Nanobody mutants against a DUF427 domain-containing protein

An arginine on a helix marked the site where a 122-residue nanobody was modelled against the DUF427 domain-containing protein of Nonomuraea terrae. Structures and outcomes alike were computed, and none came from an assay.

Target sequence: MKAVAGETVVAEAANEAVVMMEGNVYFPPDSVVAGVLRDSATPYTCPWKGRAQYHDVLVGETVLNDGAWSYPDVNKSAAARVGRDFSGYVAFDGRQVRIEV

Starting nanobody, numbered sequentially rather than by an antibody scheme: DVQLVESGGGSVQAGGSLRLSCAASGRTSSIFSVAWFRQAPGKEREFVVAIDLRYGITSYADSVKGRFTISVDNAKDTVYLQMNSLKPEDTAVYYCAAGDIFTRTTDGDDYWGLGTQVTVSS

Computed backbone of the complex, before any changes:
Amino acid sequence: MKAVAGETVVAEAANEAVVMMEGNVYFPPDSVVAGVLRDSATPYTCPWKGRAQYHDVLVGETVLNDGAWSYPDVNKSAAARVGRDFSGYVAFDGRQVRIEV
Amino acid sequence: DVQLVESGGGSVQAGGSLRLSCAASGRTSSIFSVAWFRQAPGKEREFVVAIDLRYGITSYADSVKGRFTISVDNAKDTVYLQMNSLKPEDTAVYYCAAGDIFTRTTDGDDYWGLGTQVTVSS
């Protein structure tokens, strides 16, 4: 699976390496292209996954504001529900970044 | 609310085939994943297979790989489980489950069918 912003691949992982939930694809942190993410100050806490970290996606001169998010410290109950710890996995905003299989 | 109805269970000789169906009705647009679980008498419920409806990505339990195939008919809101080369160990009640998490865990699925019996004779 690939996450693609315009013509630029920003993440790529094997299908079995991603986590899919709530209509989003969560990429392992080591599958995200280095330097494409910048932390955002946008606050959010998911009721069951925990505190989110929003990221801007940097693609050449373009900045996709809050184009991605991750959960740096996934709640233990959420990891149990999903069947794996997805802390640090990166999901992309489908309005700004598309998924290619 | 989503309702799931399994069908296609029955009795078959070892080496035979069955096709299970899971028909979904109600607010199906909120469903992103469908899974099959099974429970044999005296055993815990076990994961069989899951499919992500958006991308068609599948995950099979090792015990069924190569024998079982999951597929989707979006026009009918129905998921199928083709079971080939059936063994007596496959005897169980088969449940479909659905939700918004692609997972092998029972806690990840919000909706469950009532189950359909599969019996494989030696």
């Amino acid at each position: 699976m690939k996450a693609v912003a315009g013509e630029t691949v920003v993440a790529e992982a094997a299908n079995e390496a991603v986590v899919m939930m709530e209509g989003n694809v969560y990429f392992p942190p080591d599958s995200v292209v280095a330097g494409v993410l910048r932390d955002s100050a946008t606050p959010y806490t998911c009721p069951w996954k925990g505190r989110a970290q929003y990221h801007d996606v940097l693609v050449g001169e373009t900045v996709l504001n809050d184009g991605a998010w991750s959960y740096p410290d996934v709640n233990k109950s959420a990891a149990a529900r999903v069947g794996r710890d997805f802390s640090g996995y990166v999901a992309f905003d489908g309005r700004q970044v598309r998924i290619e299989v | 609310d989503v309702q799931l109805v399994e069908s296609g269970g029955g009795s078959v000789q070892a080496g035979g085939s069955l096709r299970l169906s899971c028909a979904a009705s109600g607010r199906t647009s909120s469903i992103f994943s469908v899974a099959w679980f099974r429970q044999a008498p005296g055993k815990e419920r076990e994961f069989v297979v899951a499919i992500d409806l958006r991308y068609g990505i599948t995950s099979y339990a090792d015990s069924v790989k190569g024998r079982f195939t999951i597929s989707v008919d979006n026009a009918k809101d129905t998921v199928y489980l083709q079971m080939n080369s059936l063994k007596p160990e496959d005897t169980a009640v088969y449940y479909c489950a659905a939700g918004d998490i692609f997972t092998r865990t029972t806690d990840g699925d919000d909706y469950w069918g009532l189950g359909t019996q599969v019996t494989v004779s030696s």

That arginine, target R81, lay with target V82 against the nanobody's CDR3, which also paired its backbone with target M20 and E22. CDR2 covered a largely hydrophobic patch nearby, and F32 of CDR1 rested on target E22 and G23. Every mutation was in the nanobody, and each mutant was built on and compared with the current lead, initially the starting sequence.

R54K was classed as affinity-enhancing in the prediction. In CDR2, arginine had donated a hydrogen bond to the backbone of target G23. Lysine kept that bond and also packed against the glycine, perhaps because its slimmer tip fitted closer. This mutant became the current lead.

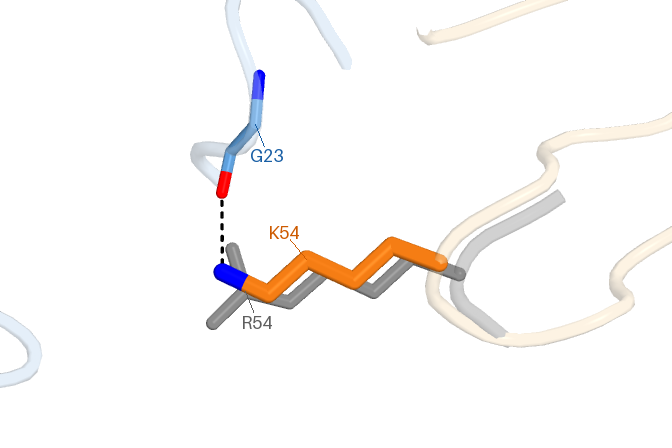
R54K beside target G23, with the old side chain gray, the new one orange and the target blue. Here and below, any dashes link polar atoms that lie close in one sampled model; the description keeps to bonds found in a majority of the models.

Relative to the current lead, T105N was predicted to bind far worse. This CDR3 threonine had hydrogen-bonded to the backbone of target R81. Asparagine can donate such bonds too, but the mutant had no reliable pose to show what had changed.

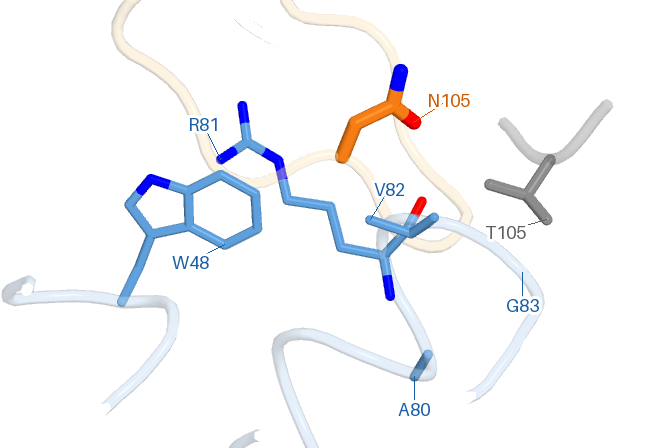
T105N overlaid on the earlier pose, near target W48 and A80 to G83.

What D107L did was lower predicted affinity sharply. The CDR3 aspartate had lain against target R81, and with leucine the complex could not be placed with confidence. Losing a negative charge beside the arginine was a plausible cause.

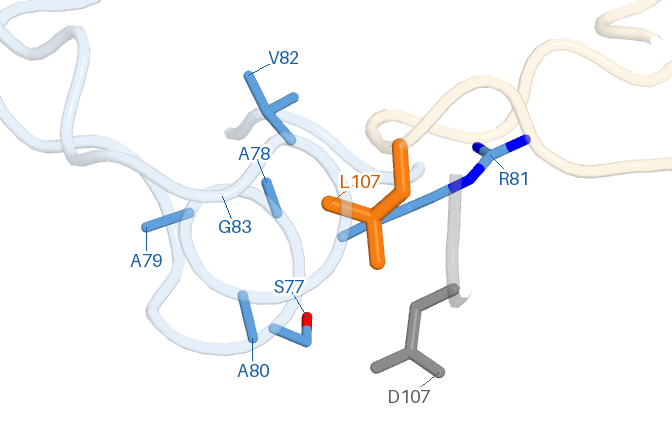
D107L overlaid on the earlier pose, near target S77 to G83.

T105D greatly weakened modelled binding. No dependable pose emerged. Unlike threonine, a charged aspartate cannot donate a hydrogen bond, so it may have been a poor partner for the backbone of target R81.

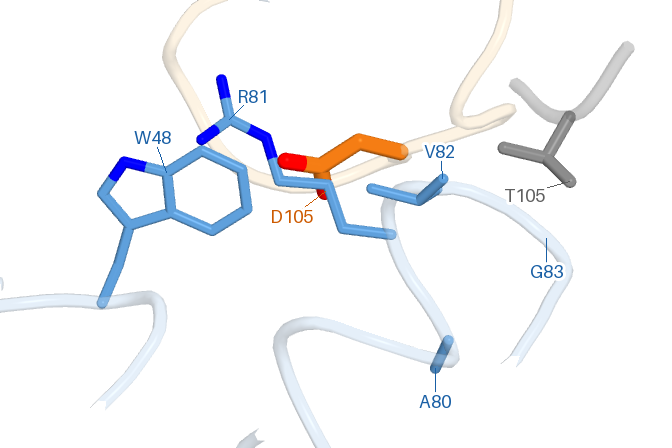
T105D overlaid on the earlier pose, near target W48 and A80 to G83.

Carrying I57V, the nanobody was expected to attach about as firmly as before. Both side chains at this CDR2 position touched target N15 and M20, suggesting that isoleucine's extra carbon added little. The current lead kept I57.

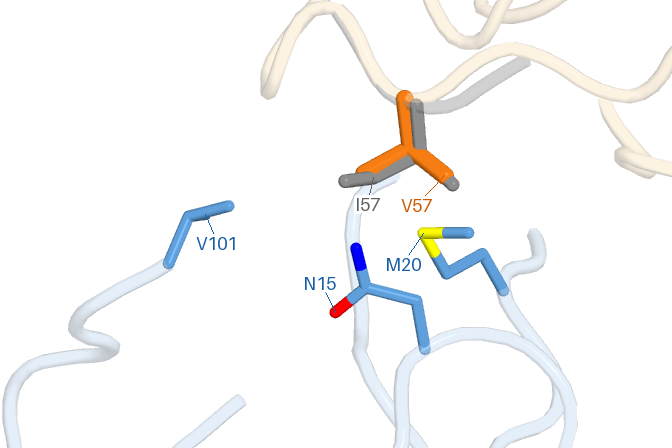
I57V with target N15, M20 and V101.

With G108L, computed binding deteriorated badly. In the current lead, this CDR3 glycine formed a backbone-to-backbone hydrogen bond with target R81, whereas leucine only grazed that residue. Nanobody I101 also lost its contact with target W48, and nanobody T105 its bond to target R81. The loop probably needed glycine's small size or backbone freedom.

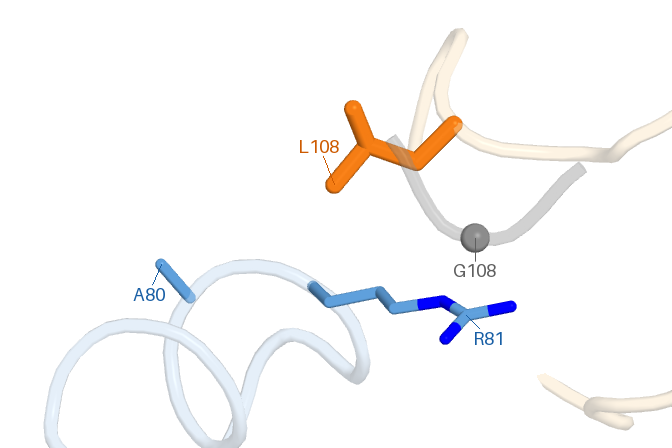
G108L with target A80 and R81.

I101G was rated strongly affinity-lowering in the model. The CDR3 isoleucine had nestled among target M21, W48, R81 and V82. Glycine left no side chain to fill that space, which likely explained why no convincing pose was found.

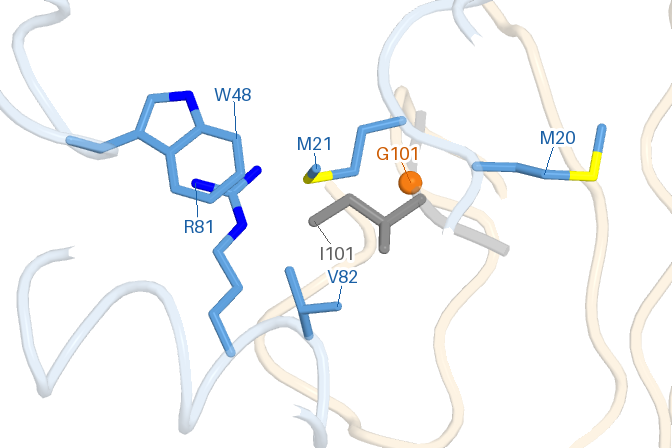
I101G with target M20, M21, W48, R81 and V82.

Against the current lead, I57L+D107R was predicted to bind much worse. Nanobody I57 had touched target N15 and M20, and nanobody D107 had touched target R81, but the mutant's placement was uncertain. Repulsion between the arginines was one possibility, though the two mutations' effects could not be separated.

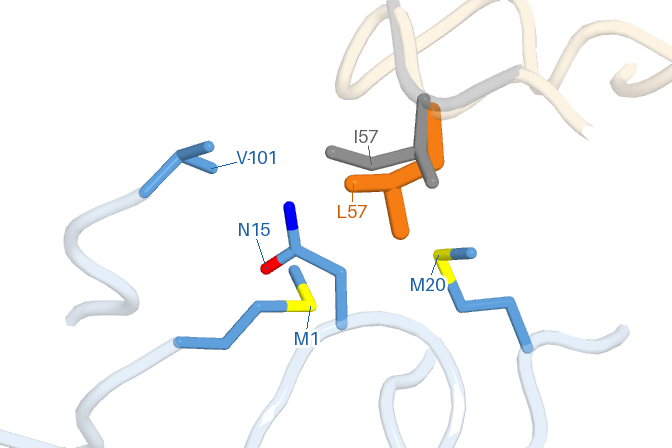
I57L from the double mutant, overlaid on the earlier pose near target M1, N15, M20 and V101.

The effect of D52E was to raise predicted affinity. Aspartate and glutamate at this CDR2 position both packed against target M20, so the contacts did not explain the gain. The mutation joined R54K in the current lead.

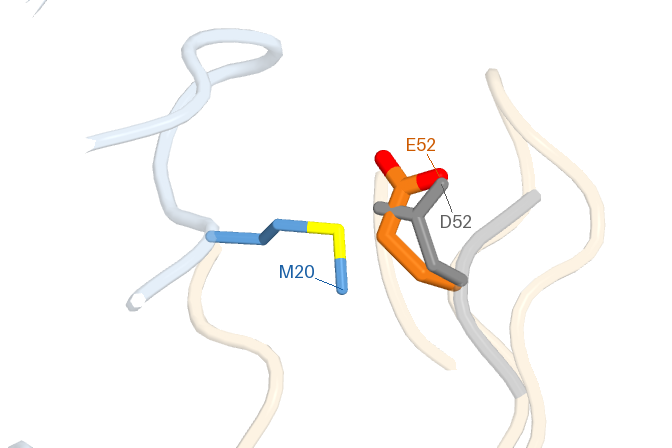
D52E beside target M20.

D107L, now on the E52 background, severely weakened computed binding. Aspartate's contact with target R81 again gave way to an unreliable pose, consistent with a preference for an acidic side chain there.

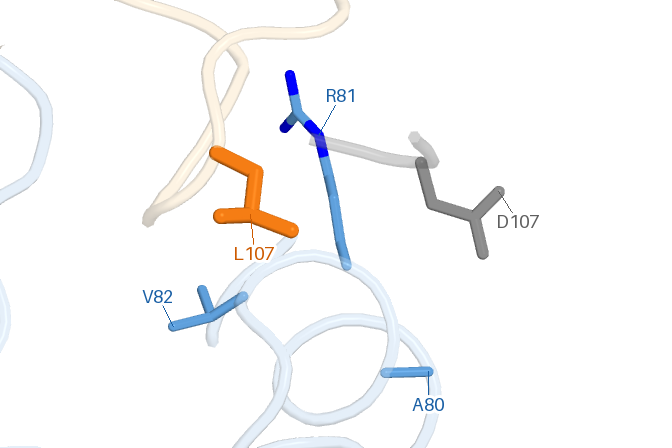
D107L overlaid on the earlier pose, near target A80, R81 and V82.

Carrying F102V+D110E, the nanobody was expected to attach far less firmly. In CDR3, valine preserved phenylalanine's backbone hydrogen bond and packing with target M20. Glutamate, however, made no consistent target contact where aspartate had formed a salt bridge with target R81. The pair alone could not show how much each mutation cost.

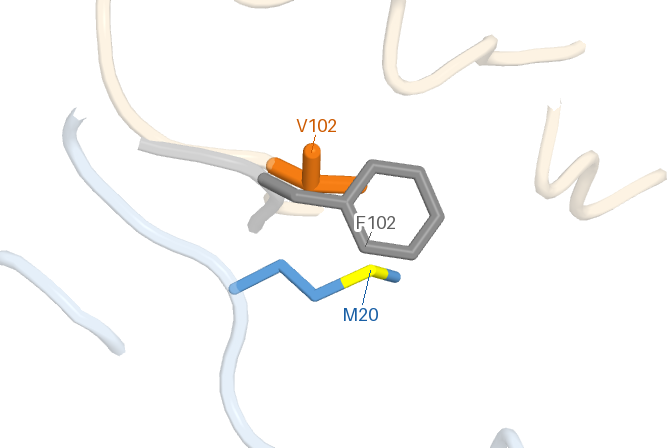
F102V from the double mutant, beside target M20.

With F102V alone, modelled binding declined. The backbone bond and packing with target M20 persisted, so the smaller side chain may simply have covered the methionine less well. The loss was milder than the double mutant's, implying that D110E had done additional harm despite keeping the charge.

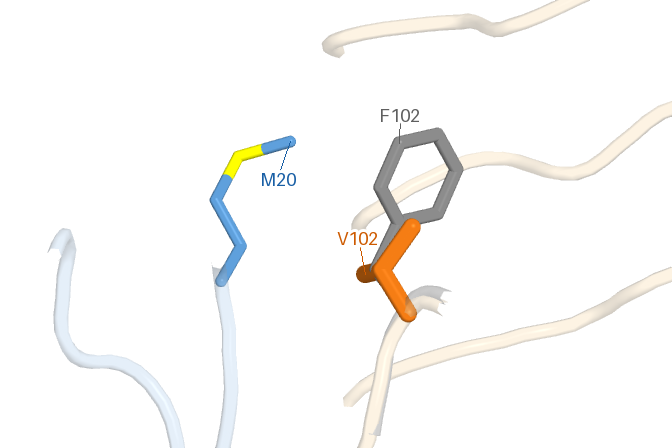
F102V beside target M20.

T106E came out as strongly affinity-lowering in the prediction. This CDR3 threonine had no lasting contact with the target, and the glutamate mutant gave no trustworthy pose. The contacts offered no explanation.

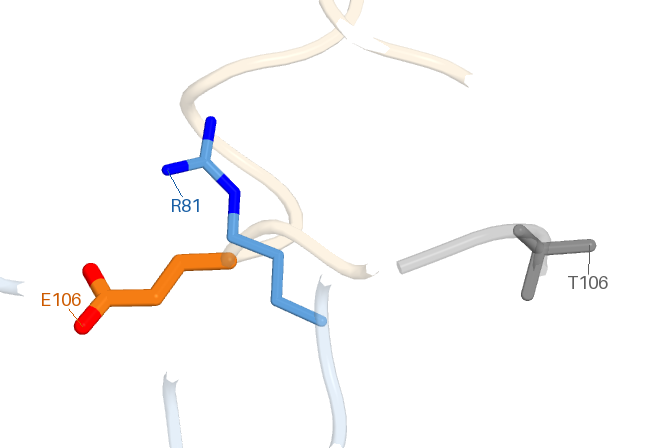
T106E overlaid on the earlier pose, near target R81.

Relative to the current lead, T105N+T106E was predicted to bind better. Asparagine hydrogen-bonded to the backbones of both target A80 and R81, where threonine had reached only R81. Glutamate, like the threonine it replaced, made no steady contact. Each mutation had fared very poorly alone, T105N before D52E was present, so neither could take sole credit. Together they may have favored a different local loop shape. Both were carried into the current lead.

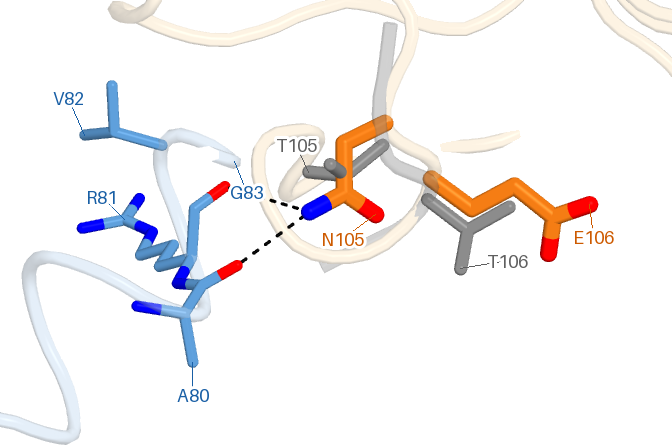
T105N+T106E with target A80, R81, V82 and G83.

What T103F did was cut predicted affinity steeply. The CDR3 threonine had hydrogen-bonded to the backbone of target V82. Phenylalanine, with no hydroxyl, only brushed target R81 and V82, and nanobody N105 lost its bond to target A80. The bulky ring may have displaced this stretch of the loop.

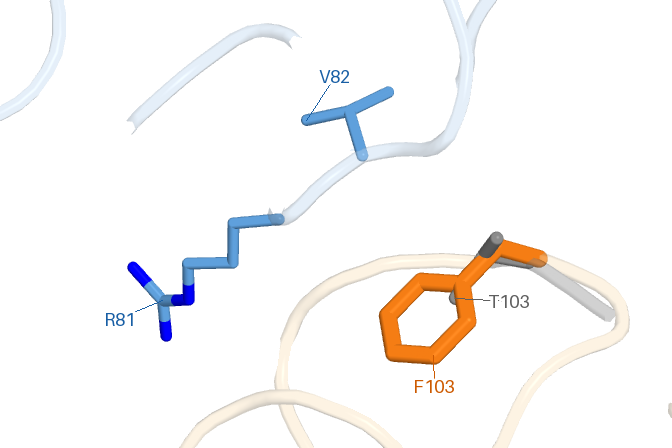
T103F with target R81 and V82.

Y55L weakened computed binding by a wide margin. The CDR2 tyrosine had spread across target M1, V25, I99 and V101, and the leucine mutant could not be positioned reliably. A broad aromatic ring probably suited this patch better than a smaller, branched side chain.

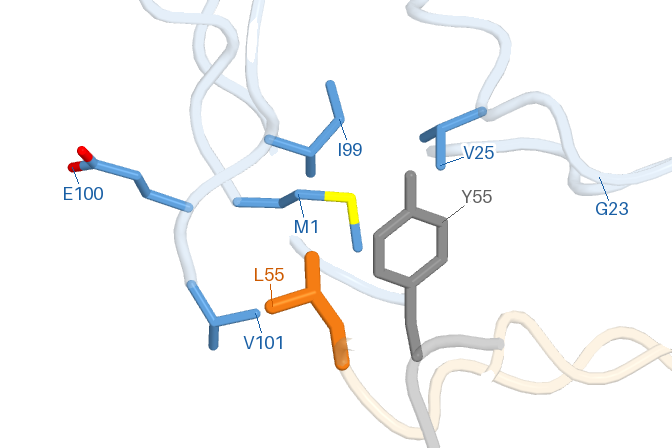
Y55L overlaid on the earlier pose, near target M1, G23, V25, I99, E100 and V101.

Carrying D110Y, the nanobody was expected to attach much less firmly. Neutral tyrosine could not reproduce aspartate's salt bridge with target R81, and no credible pose resulted. As with D110E, this pointed to a need for a short acidic side chain.

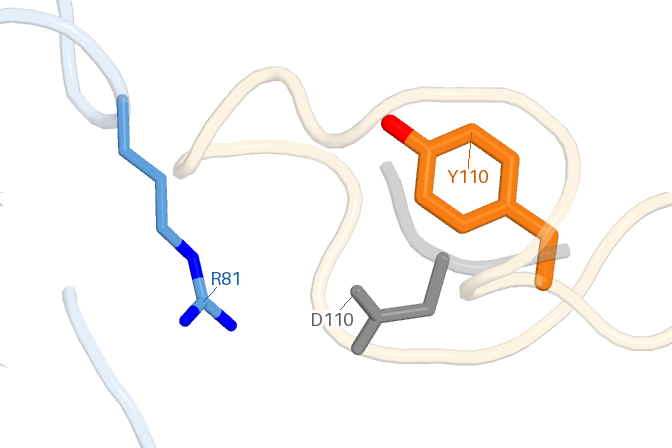
D110Y overlaid on the earlier pose, near target R81.

The best design overall was R54K+D52E+T105N+T106E, which had a confidently modelled interface and was predicted to bind far better than the starting nanobody.

Final sequence: DVQLVESGGGSVQAGGSLRLSCAASGRTSSIFSVAWFRQAPGKEREFVVAIELKYGITSYADSVKGRFTISVDNAKDTVYLQMNSLKPEDTAVYYCAAGDIFTRNEDGDDYWGLGTQVTVSS

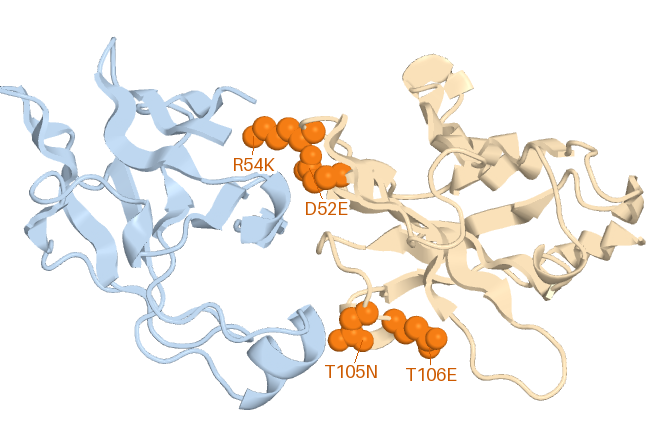
The final complex, with the target pale blue, the nanobody pale orange and the side chains that differ from the start as orange spheres.

The predictions favored a binder that surrounded target R81 with acidic side chains and hydrogen-bonded to the backbone of its helix. On the nanobody, that meant aspartate at 110 and 107, glycine at 108, a small hydrogen-bond donor such as threonine at 103, and N105 paired with E106. Nanobody D100, never mutated, also formed a salt bridge with target R81 in the final model, while pairing with the backbone of target E22 despite their like charges.

The hydrophobic surface favored well-fitted bulk from the nanobody: I101 among target M21, W48, R81 and V82, F102 on target M20, and Y55 over target M1, V25, I99 and V101. In CDR2, lysine was preferred at 54 and glutamate at 52, while 57 accepted isoleucine or valine. The predictions argued against shrinking nanobody residues 55, 101 or 102, adding bulk at 103 or 108, replacing the aspartates at 107 or 110, and changing 105 or 106 on its own.